Side-chain changes in a minibinder designed against FlgG

A phenylalanine on a helix of the target lies against both helices of the starting binder, in a site that mixes nonpolar and charged side chains. The target is the flagellar protein FlgG from Desulfonatronum, and the binder has 65 residues. All structures here are computed, and every effect on binding comes from a calculated assessment of the interface rather than from measurement.

Target sequence: MTVSPNVQALQAFSLSRQIGANNVANLNTPEFKASGMTLETGPRGLGVRPGSIDQDTRPGPLEPAMKGVQDKQGRLETVWGVHEGSNTDLVREMGSSIQDERAFQANVAAIRTWDKMVGHLLDLRV

Starting binder: SDEFVDEMMKELERKEEKLRRLLRRVEKNGGKINKKEVVKELQELNAEFQKFLQRTIKKMMEEED

Folding the sequences together gives this model.
């Protein structure tokens, strides 16, 4: 794929936001482990690209849950237990979103410079 | 052009401010927040940003070709 560093950066931010959206969508999914993506400088310091996608393996909070168990007579009864919730952290996800938006804002300055060098790349006819 | 980039920056600043206001509300209220409302707002903001990125990417790739 031979896209410009500016497009590659936007694709990296888009992937990062997809990962974040998935974390939030699974806020209530038992045992879910949130993922994060690191961003790397592109070749020769140009642009931004995806680095690694890493899963946060720390356990989620324990949450009360009712469970069915059988007694000695085979009858189903309910007891209180616990299960592990999602380890998605909303404050962390909002922070990651802000970081991505600010990184994109910094990339816009490079887009402006590129547009001036190659003419009307971002010219709007809308 | 400079008008397109300027309008992009203004829109991004408005979206960032909304996200920062949401974060401040969550931090101020701690455990007394309505999680459903926060999730809905955060997902809407993420979706808006995602659509903005995809439209911008599509436009840039079309003009490079």
């Amino acid at each position: 794929m031979t896209v410009s560093p500016n497009v590659q950066a936007l694709q990296a931010f888009s992937l990062s936001r997809q990962i974040g959206a998935n974390n939030v969508a699974n806020l209530n999914t038992p045992e879910f482990k949130a993922s994060g993506m690191t961003l790397e400088t592109g070749p020769r310091g140009l642009g931004v690209r995806p680095g690694s996608i890493d899963q946060d393996t720390r356990p989620g909070p324990l949450e009360p849950a009712m469970k069915g168990v059988q007694d000695k007579q085979g009858r189903l009864e309910t007891v209180w237990g616990v299960h592990e919730g999602s380890n998605t952290d909303l404050v962390r996800e909002m922070g990651s979103s802000i970081q991505d938006e600010r990184a994109f804002q910094a990339n816009v300055a490079a887009i402006r410079t590129w547009d001036k060098m190659v003419g009307h790349l971002l010219d709007l006819r809308v | 052009s400079d008008e397109f980039v300027d309008e992009m920056m203004k829109e991004l600043e408005r979206k960032e401010e909304k996200l920062r206001r949401l974060l401040r509300r969550v931090e101020k209220n701690g455990g007394k927040i309505n999680k459903k409302e926060v999730v809905k707002e955060l997902q809407e903001l993420n979706a808006e940003f995602q659509k903005f990125l995809q439209r911008t990417i599509k436009k840039m790739m079309e003009e490079e070709d």

That phenylalanine is target F104. The binder's first helix runs along the target from R112 past F104 to M94, and its second returns from V24 to S4.

Trial 1 combines R20F and V38I, and the variant ranks lower than the starting design. In the first helix, F20 keeps the arginine's contact with target I98 and rests against target R102, removing a pairing of like charges. In the second, I38 grazes target L90 and loses the valine's faint contact with M94. Binder D2 also loses its salt bridge to target R112. Neither change can be blamed alone.

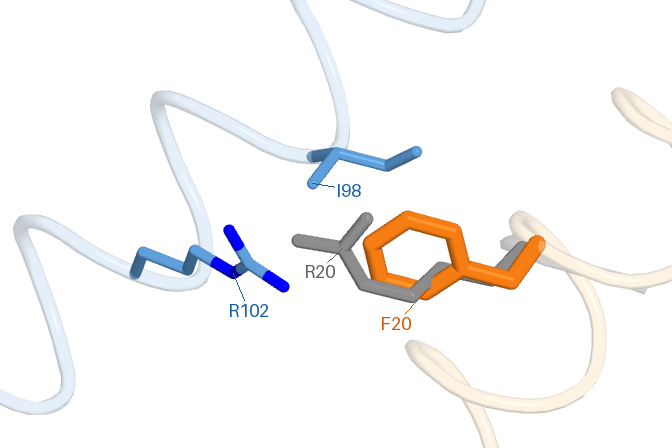
R20F beside target I98 and R102, with the old side chain gray, the new one orange and target residues blue. In every panel, a dashed line is a polar contact in that particular model; the text counts only contacts that most of the models share.

Trial 2 pairs L19V with V39Q and outperforms the starting design in silico by a wide margin. The smaller V19, in the first helix, keeps target M94 but gives up S97 and I98. In the second helix, V39 lay against target V24 and L90, whereas Q39 hydrogen-bonds to the V24 backbone and to N28 and leans on L27. An amide plausibly suits the polar groups where this target helix gives way to a loop, although the two changes are not separated. Both are carried forward.

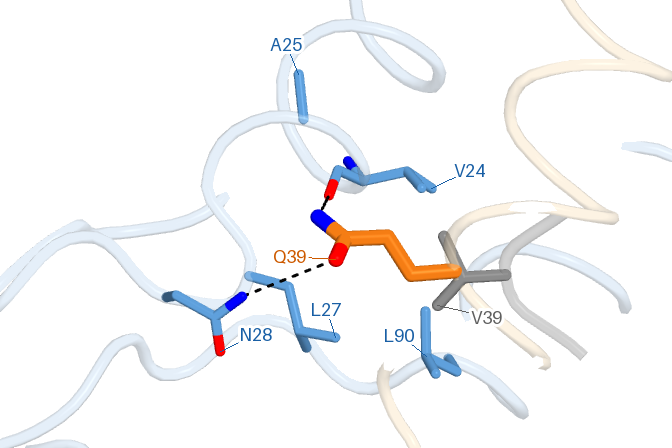
V39Q with target V24, A25, L27, N28 and L90.

Trial 3 introduces L23Y and L53N, and ranks about level with the best design so far. Y23 keeps target M94 and exchanges V91 for I98. In the second helix, N53 leaves target F13 and S14 for L10, hydrogen-bonding to its backbone. The binder settles differently, and gains and losses may cancel. Neither change is kept.

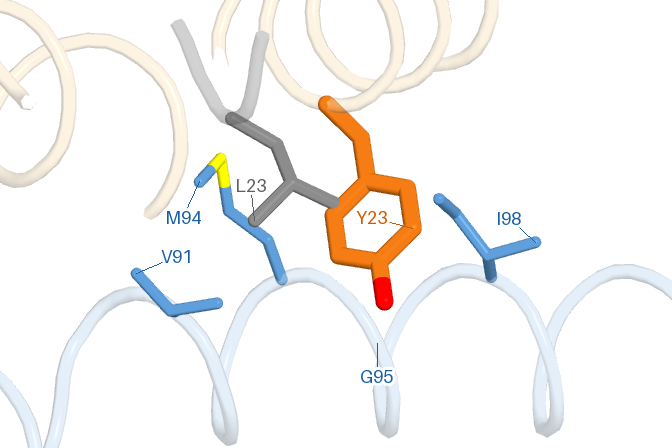
L23Y with target V91, M94, G95 and I98.

In trial 4, L23K underperforms in silico. The leucine touches target V91 and M94, but the lysine reaches only M94, and binder Q39 loses its hydrogen bond to target N28. A charge is probably a poor match for this nonpolar patch, where an uncharged tyrosine was tolerated in the previous pair.

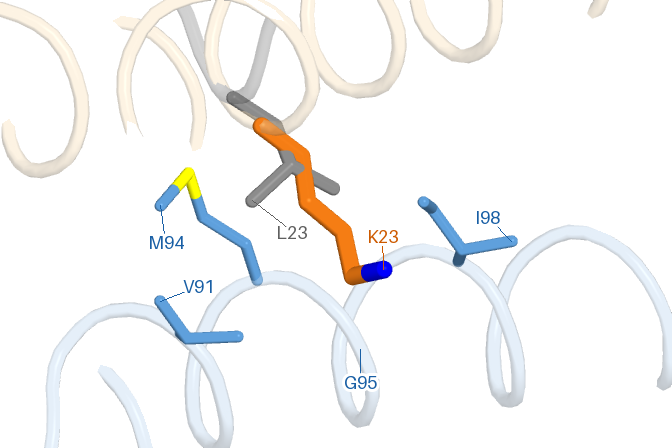
L23K with target V91, M94, G95 and I98.

Trial 5 makes L12F and E16D in the first helix, and the design ranks far lower. Before, L12 sits against target F13 and F104, and E16 against I98 and the like-charged E101. The variant cannot be placed reliably on the target. A bulkier ring may crowd the phenylalanines, or the shorter acid may sit badly beside E101.

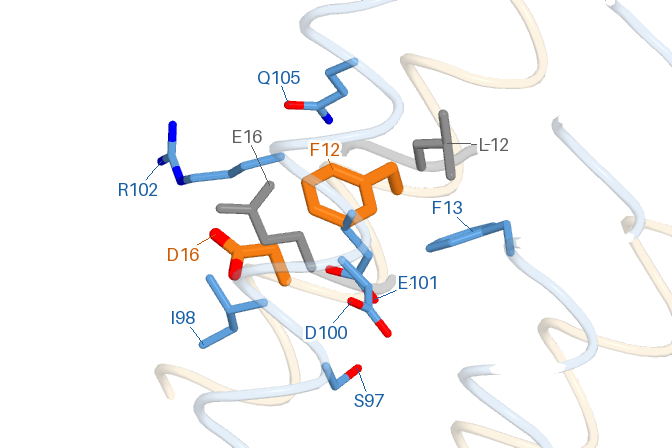
E16D and L12F laid onto the earlier pose, with target F13, I98, E101, R102 and Q105 among those drawn.

Trial 6, D2Y, leaves the ranking essentially unchanged. Near the binder's N terminus, the aspartate only brushes target R112 and K116, while the tyrosine lies against both. Added contact at this edge seems to count for little, and D2 stays.

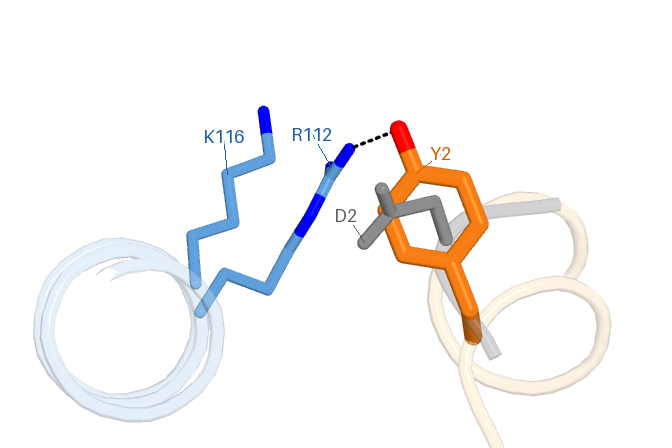
D2Y with target R112 and K116.

Trial 7 tests R20Q, with no appreciable change in rank. The glutamine preserves the contact with target I98 and removes the positive charge near R102. That repulsion therefore appears to cost little, and R20 remains.

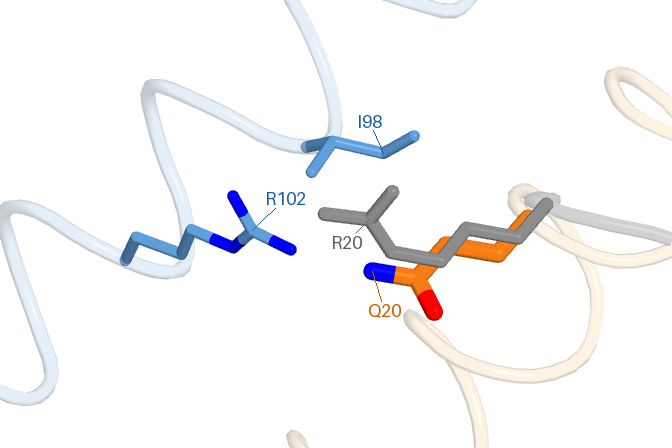
R20Q with target I98 and R102.

With M9L, trial 8 ties the best design so far. The leucine, in the first helix, keeps the methionine's contacts with target Q105 and V108 and adds F104. Either flexible or branched nonpolar side chains seem to serve here, and the change is not adopted.

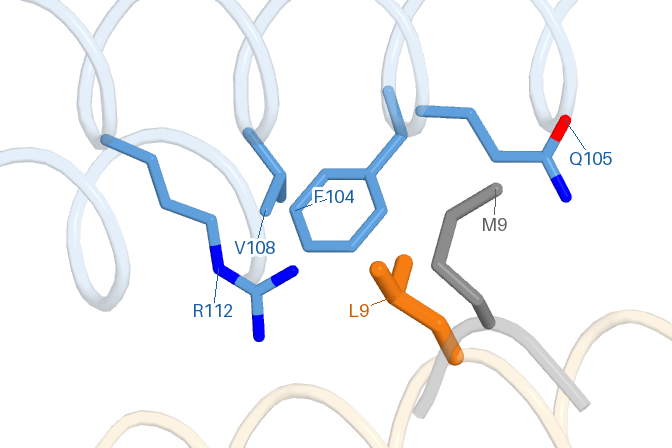
M9L with target F104, Q105, V108 and R112.

Trial 9 makes N46V, which underperforms badly in silico. In the middle of the second helix, N46 lies against target A21, and in the starting design it hydrogen-bonds to S97. With valine, no dependable binding arrangement emerges. Branching near the backbone or loss of the amide could be responsible, but the modest contact with A21 does not explain so large a drop.

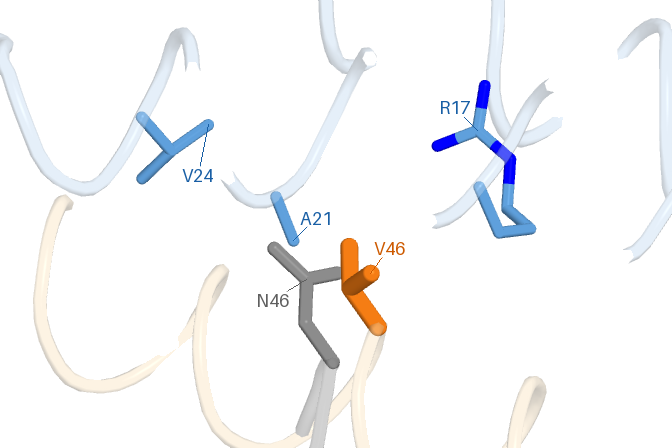
N46V with target R17, A21 and V24.

In trial 10, M9Y ranks much the same as the best design so far. The tyrosine loses target V108 and only skims Q105, while binder L12 picks up Q105. Together with M9L, this suggests a forgiving position. M9 is retained.

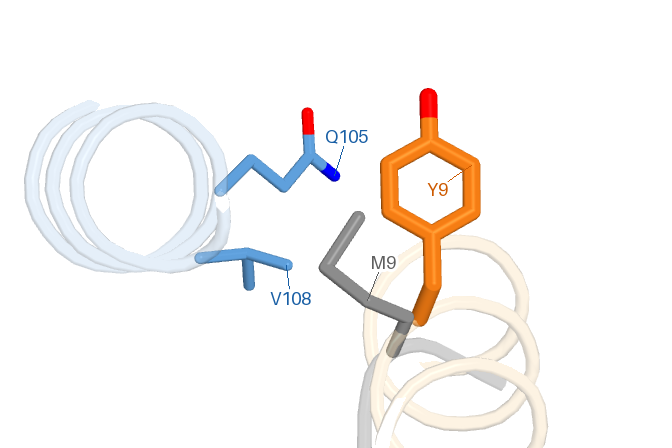
M9Y with target Q105 and V108.

Trial 11 introduces F49Q, and the design ranks higher. In the second helix, the phenylalanine rests against target F13 and R17. The glutamine keeps F13, gives up R17 and hydrogen-bonds to E101. It likely suits this mixed surface because its methylene groups can meet the ring while its amide pairs with the carboxylate. F49Q joins L19V and V39Q in the best design so far.

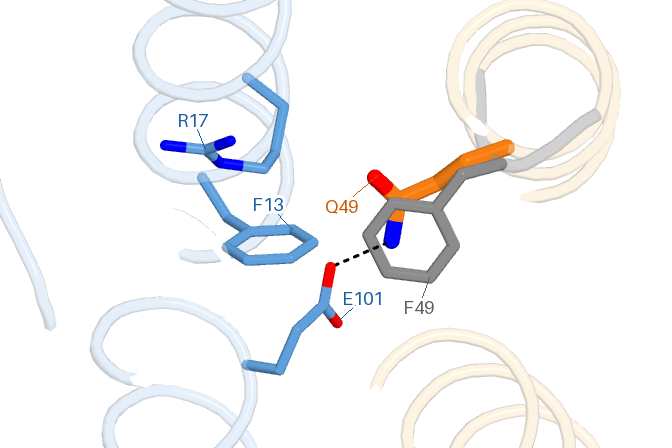
F49Q with target F13, R17 and E101.

Trial 12, V5M, makes no real difference to the rank. Early in the first helix, the valine contacts target R112, whereas the longer methionine reaches N6 and V108. One peripheral contact pattern appears as good as the other, so V5 stays.

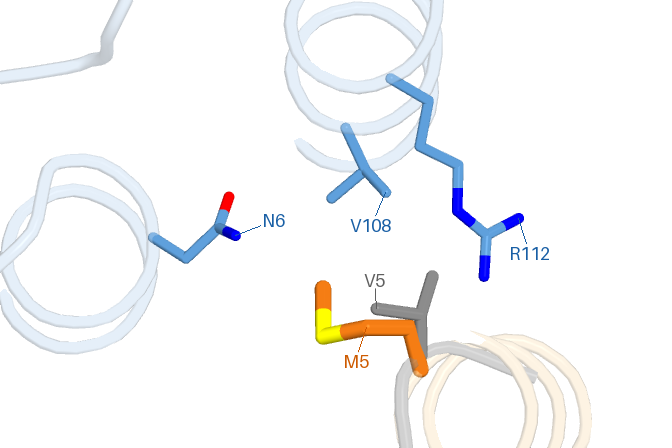
V5M with target N6, V108 and R112.

In trial 13, L42T ranks far below the best design so far. From the second helix, L42 bridges target V24 and M94, which lie on separate helices. The threonine variant has no trustworthy modelled position. A short, polar side chain probably cannot fill this nonpolar gap.

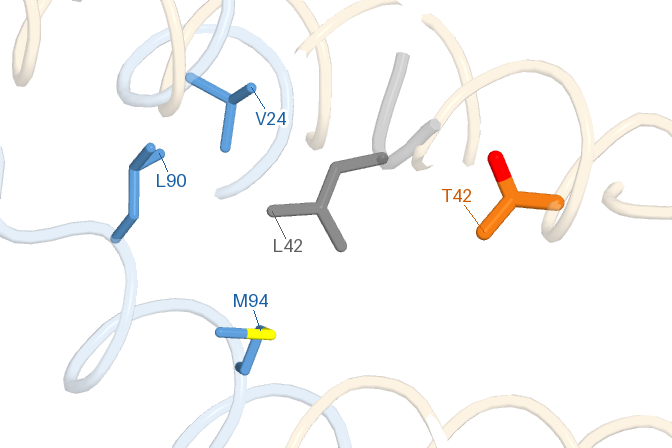
L42T laid onto the earlier pose, with target V24, L90 and M94.

Trial 14 combines M8A and L12W, and underperforms heavily in silico. M8 lies against target L10 and F104, but the alanine holds no consistent contact. W12 keeps the leucine's partners, target F13 and F104, and loses Q105. The binder moves, breaking the salt bridge from its E16 to target R102 and bringing its E13 near the like-charged target E101. The large indole may force this movement, although the alanine could contribute.

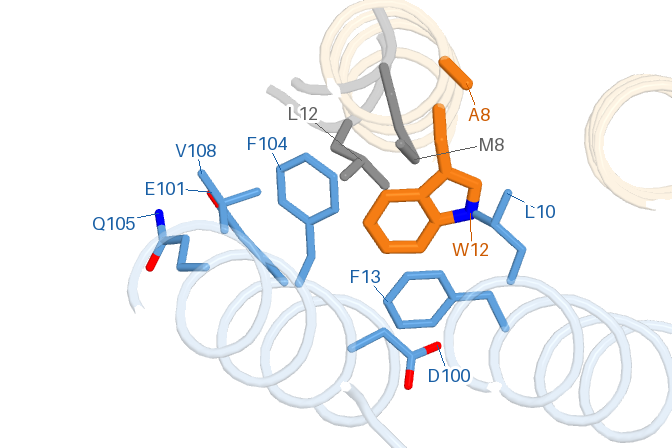
L12W and M8A, with target L10, F13, E101, F104 and Q105 among those drawn.

Trial 15 pairs K15Q with K35F, and the rank holds about steady. In the first helix, Q15 forfeits the lysine's salt bridge to target E101. In the second, F35 only grazes target L27 and L90, where the lysine lay against L90. Binder Q49 also loses its hydrogen bond to target E101. The contacts do not explain why these losses cost so little, and both lysines are kept.

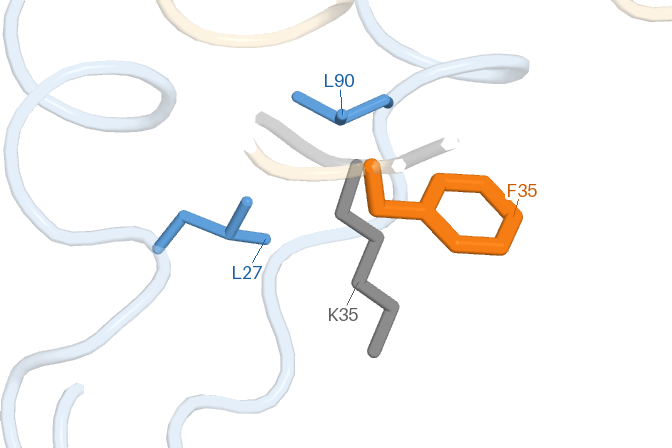
K35F with target L27 and L90.

Trial 16, Q50D, ranks neither higher nor lower. In the second helix, the aspartate replaces the glutamine's simple contact with target Q18 by a hydrogen bond to it. Water may compete for so polar a spot, offsetting any gain. Q50 remains.

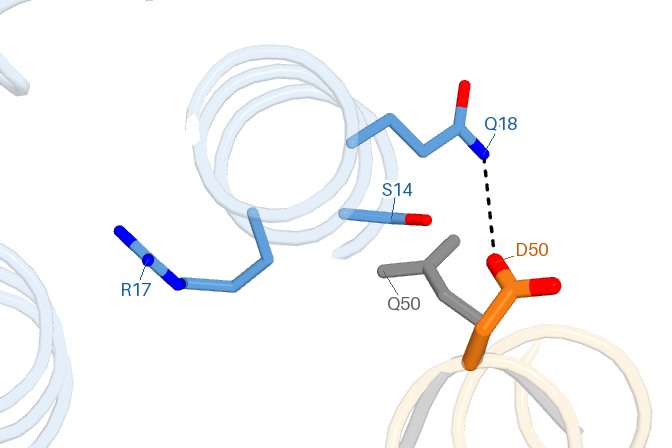
Q50D with target S14, R17 and Q18.

Trial 17 makes D2E and Q39E, and the variant ranks much lower. E2, like the aspartate, scarcely reaches target R112. E39 still leans on target L27 but loses the hydrogen bond to the V24 backbone, and binder M8 loses target L10 and F104. Since position 2 tolerated tyrosine, Q39E is the likelier cause: a carboxylate cannot donate a hydrogen bond to a backbone carbonyl as an amide can.

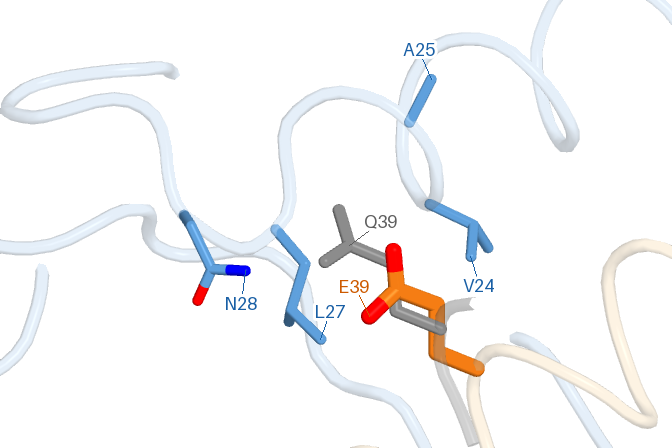
Q39E with target V24, A25, L27 and N28.

In trial 18, M8F performs about as well in silico as the best design so far. The phenylalanine fails to hold the methionine's contacts with target L10 and F104, while binder I33, Q39 and L42 gain contacts toward the other end of the site. The contacts of M8 thus seem dispensable, which points toward L12W as the main problem in trial 14. M8F is not adopted.

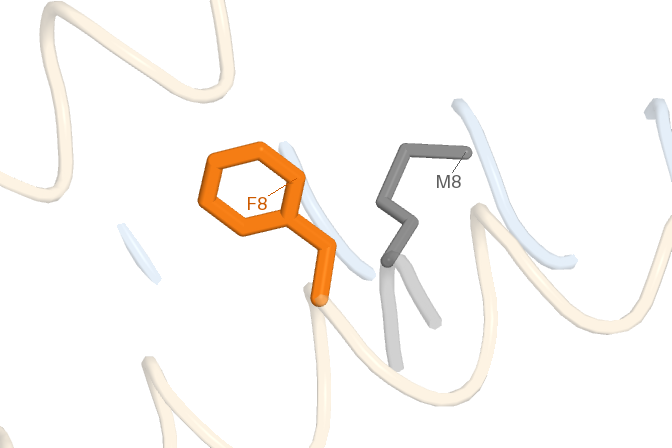
M8F, with the old binder laid onto the new pose and no target residue near enough to draw.

Trial 19 combines L12E and E13Y, and ranks far lower. Beforehand, L12 nestles against target F13, F104 and Q105, while binder E13 has only a glancing contact with Q105. The variant yields no reliable complex. Placing a carboxylate between aromatic rings and near target E101 is the more plausible cause, although it is not tested alone.

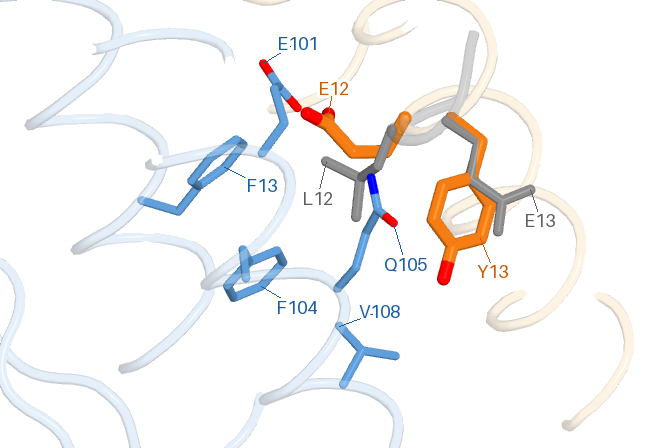
L12E and E13Y laid onto the earlier pose, with target F13, E101, F104, Q105 and V108.

The best design overall is that of trial 11, carrying L19V, V39Q and F49Q. It ranks far higher than the start, and its interface is predicted with confidence.

Final binder: SDEFVDEMMKELERKEEKVRRLLRRVEKNGGKINKKEVQKELQELNAEQQKFLQRTIKKMMEEED

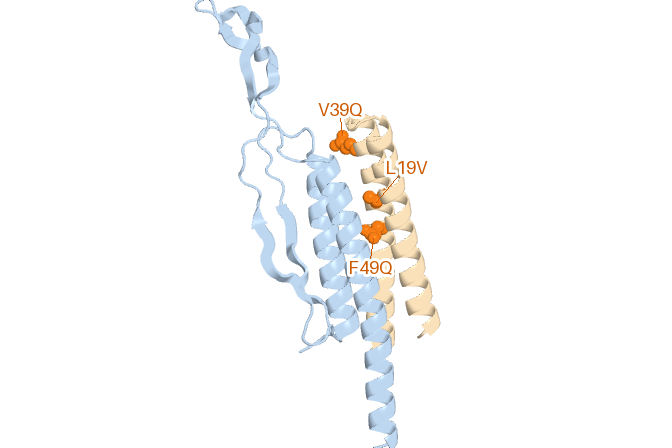
The final complex, with the target pale blue, the binder pale orange and side chains that differ from the start as orange spheres.

The predictions favor a binder that covers the target's nonpolar patches with medium-sized aliphatic side chains. Binder L12 sits against target F13 and F104, L42 bridges target V24 and M94, and V19 and L23 also meet M94. Beside these, the predictions favor neutral amides: Q39 at the target's V24 backbone, Q49 between target F13 and E101, and N46 against target A21. Binder positions 2, 5, 8, 9, 20 and 50 each accept at least one substitution without gain or loss.

The changes to avoid on this computed evidence are lysine at binder position 23, threonine at 42 and valine at 46. An acid at 39 and an aromatic or acidic residue at 12 also appear unfavorable, although each was tried only alongside another change.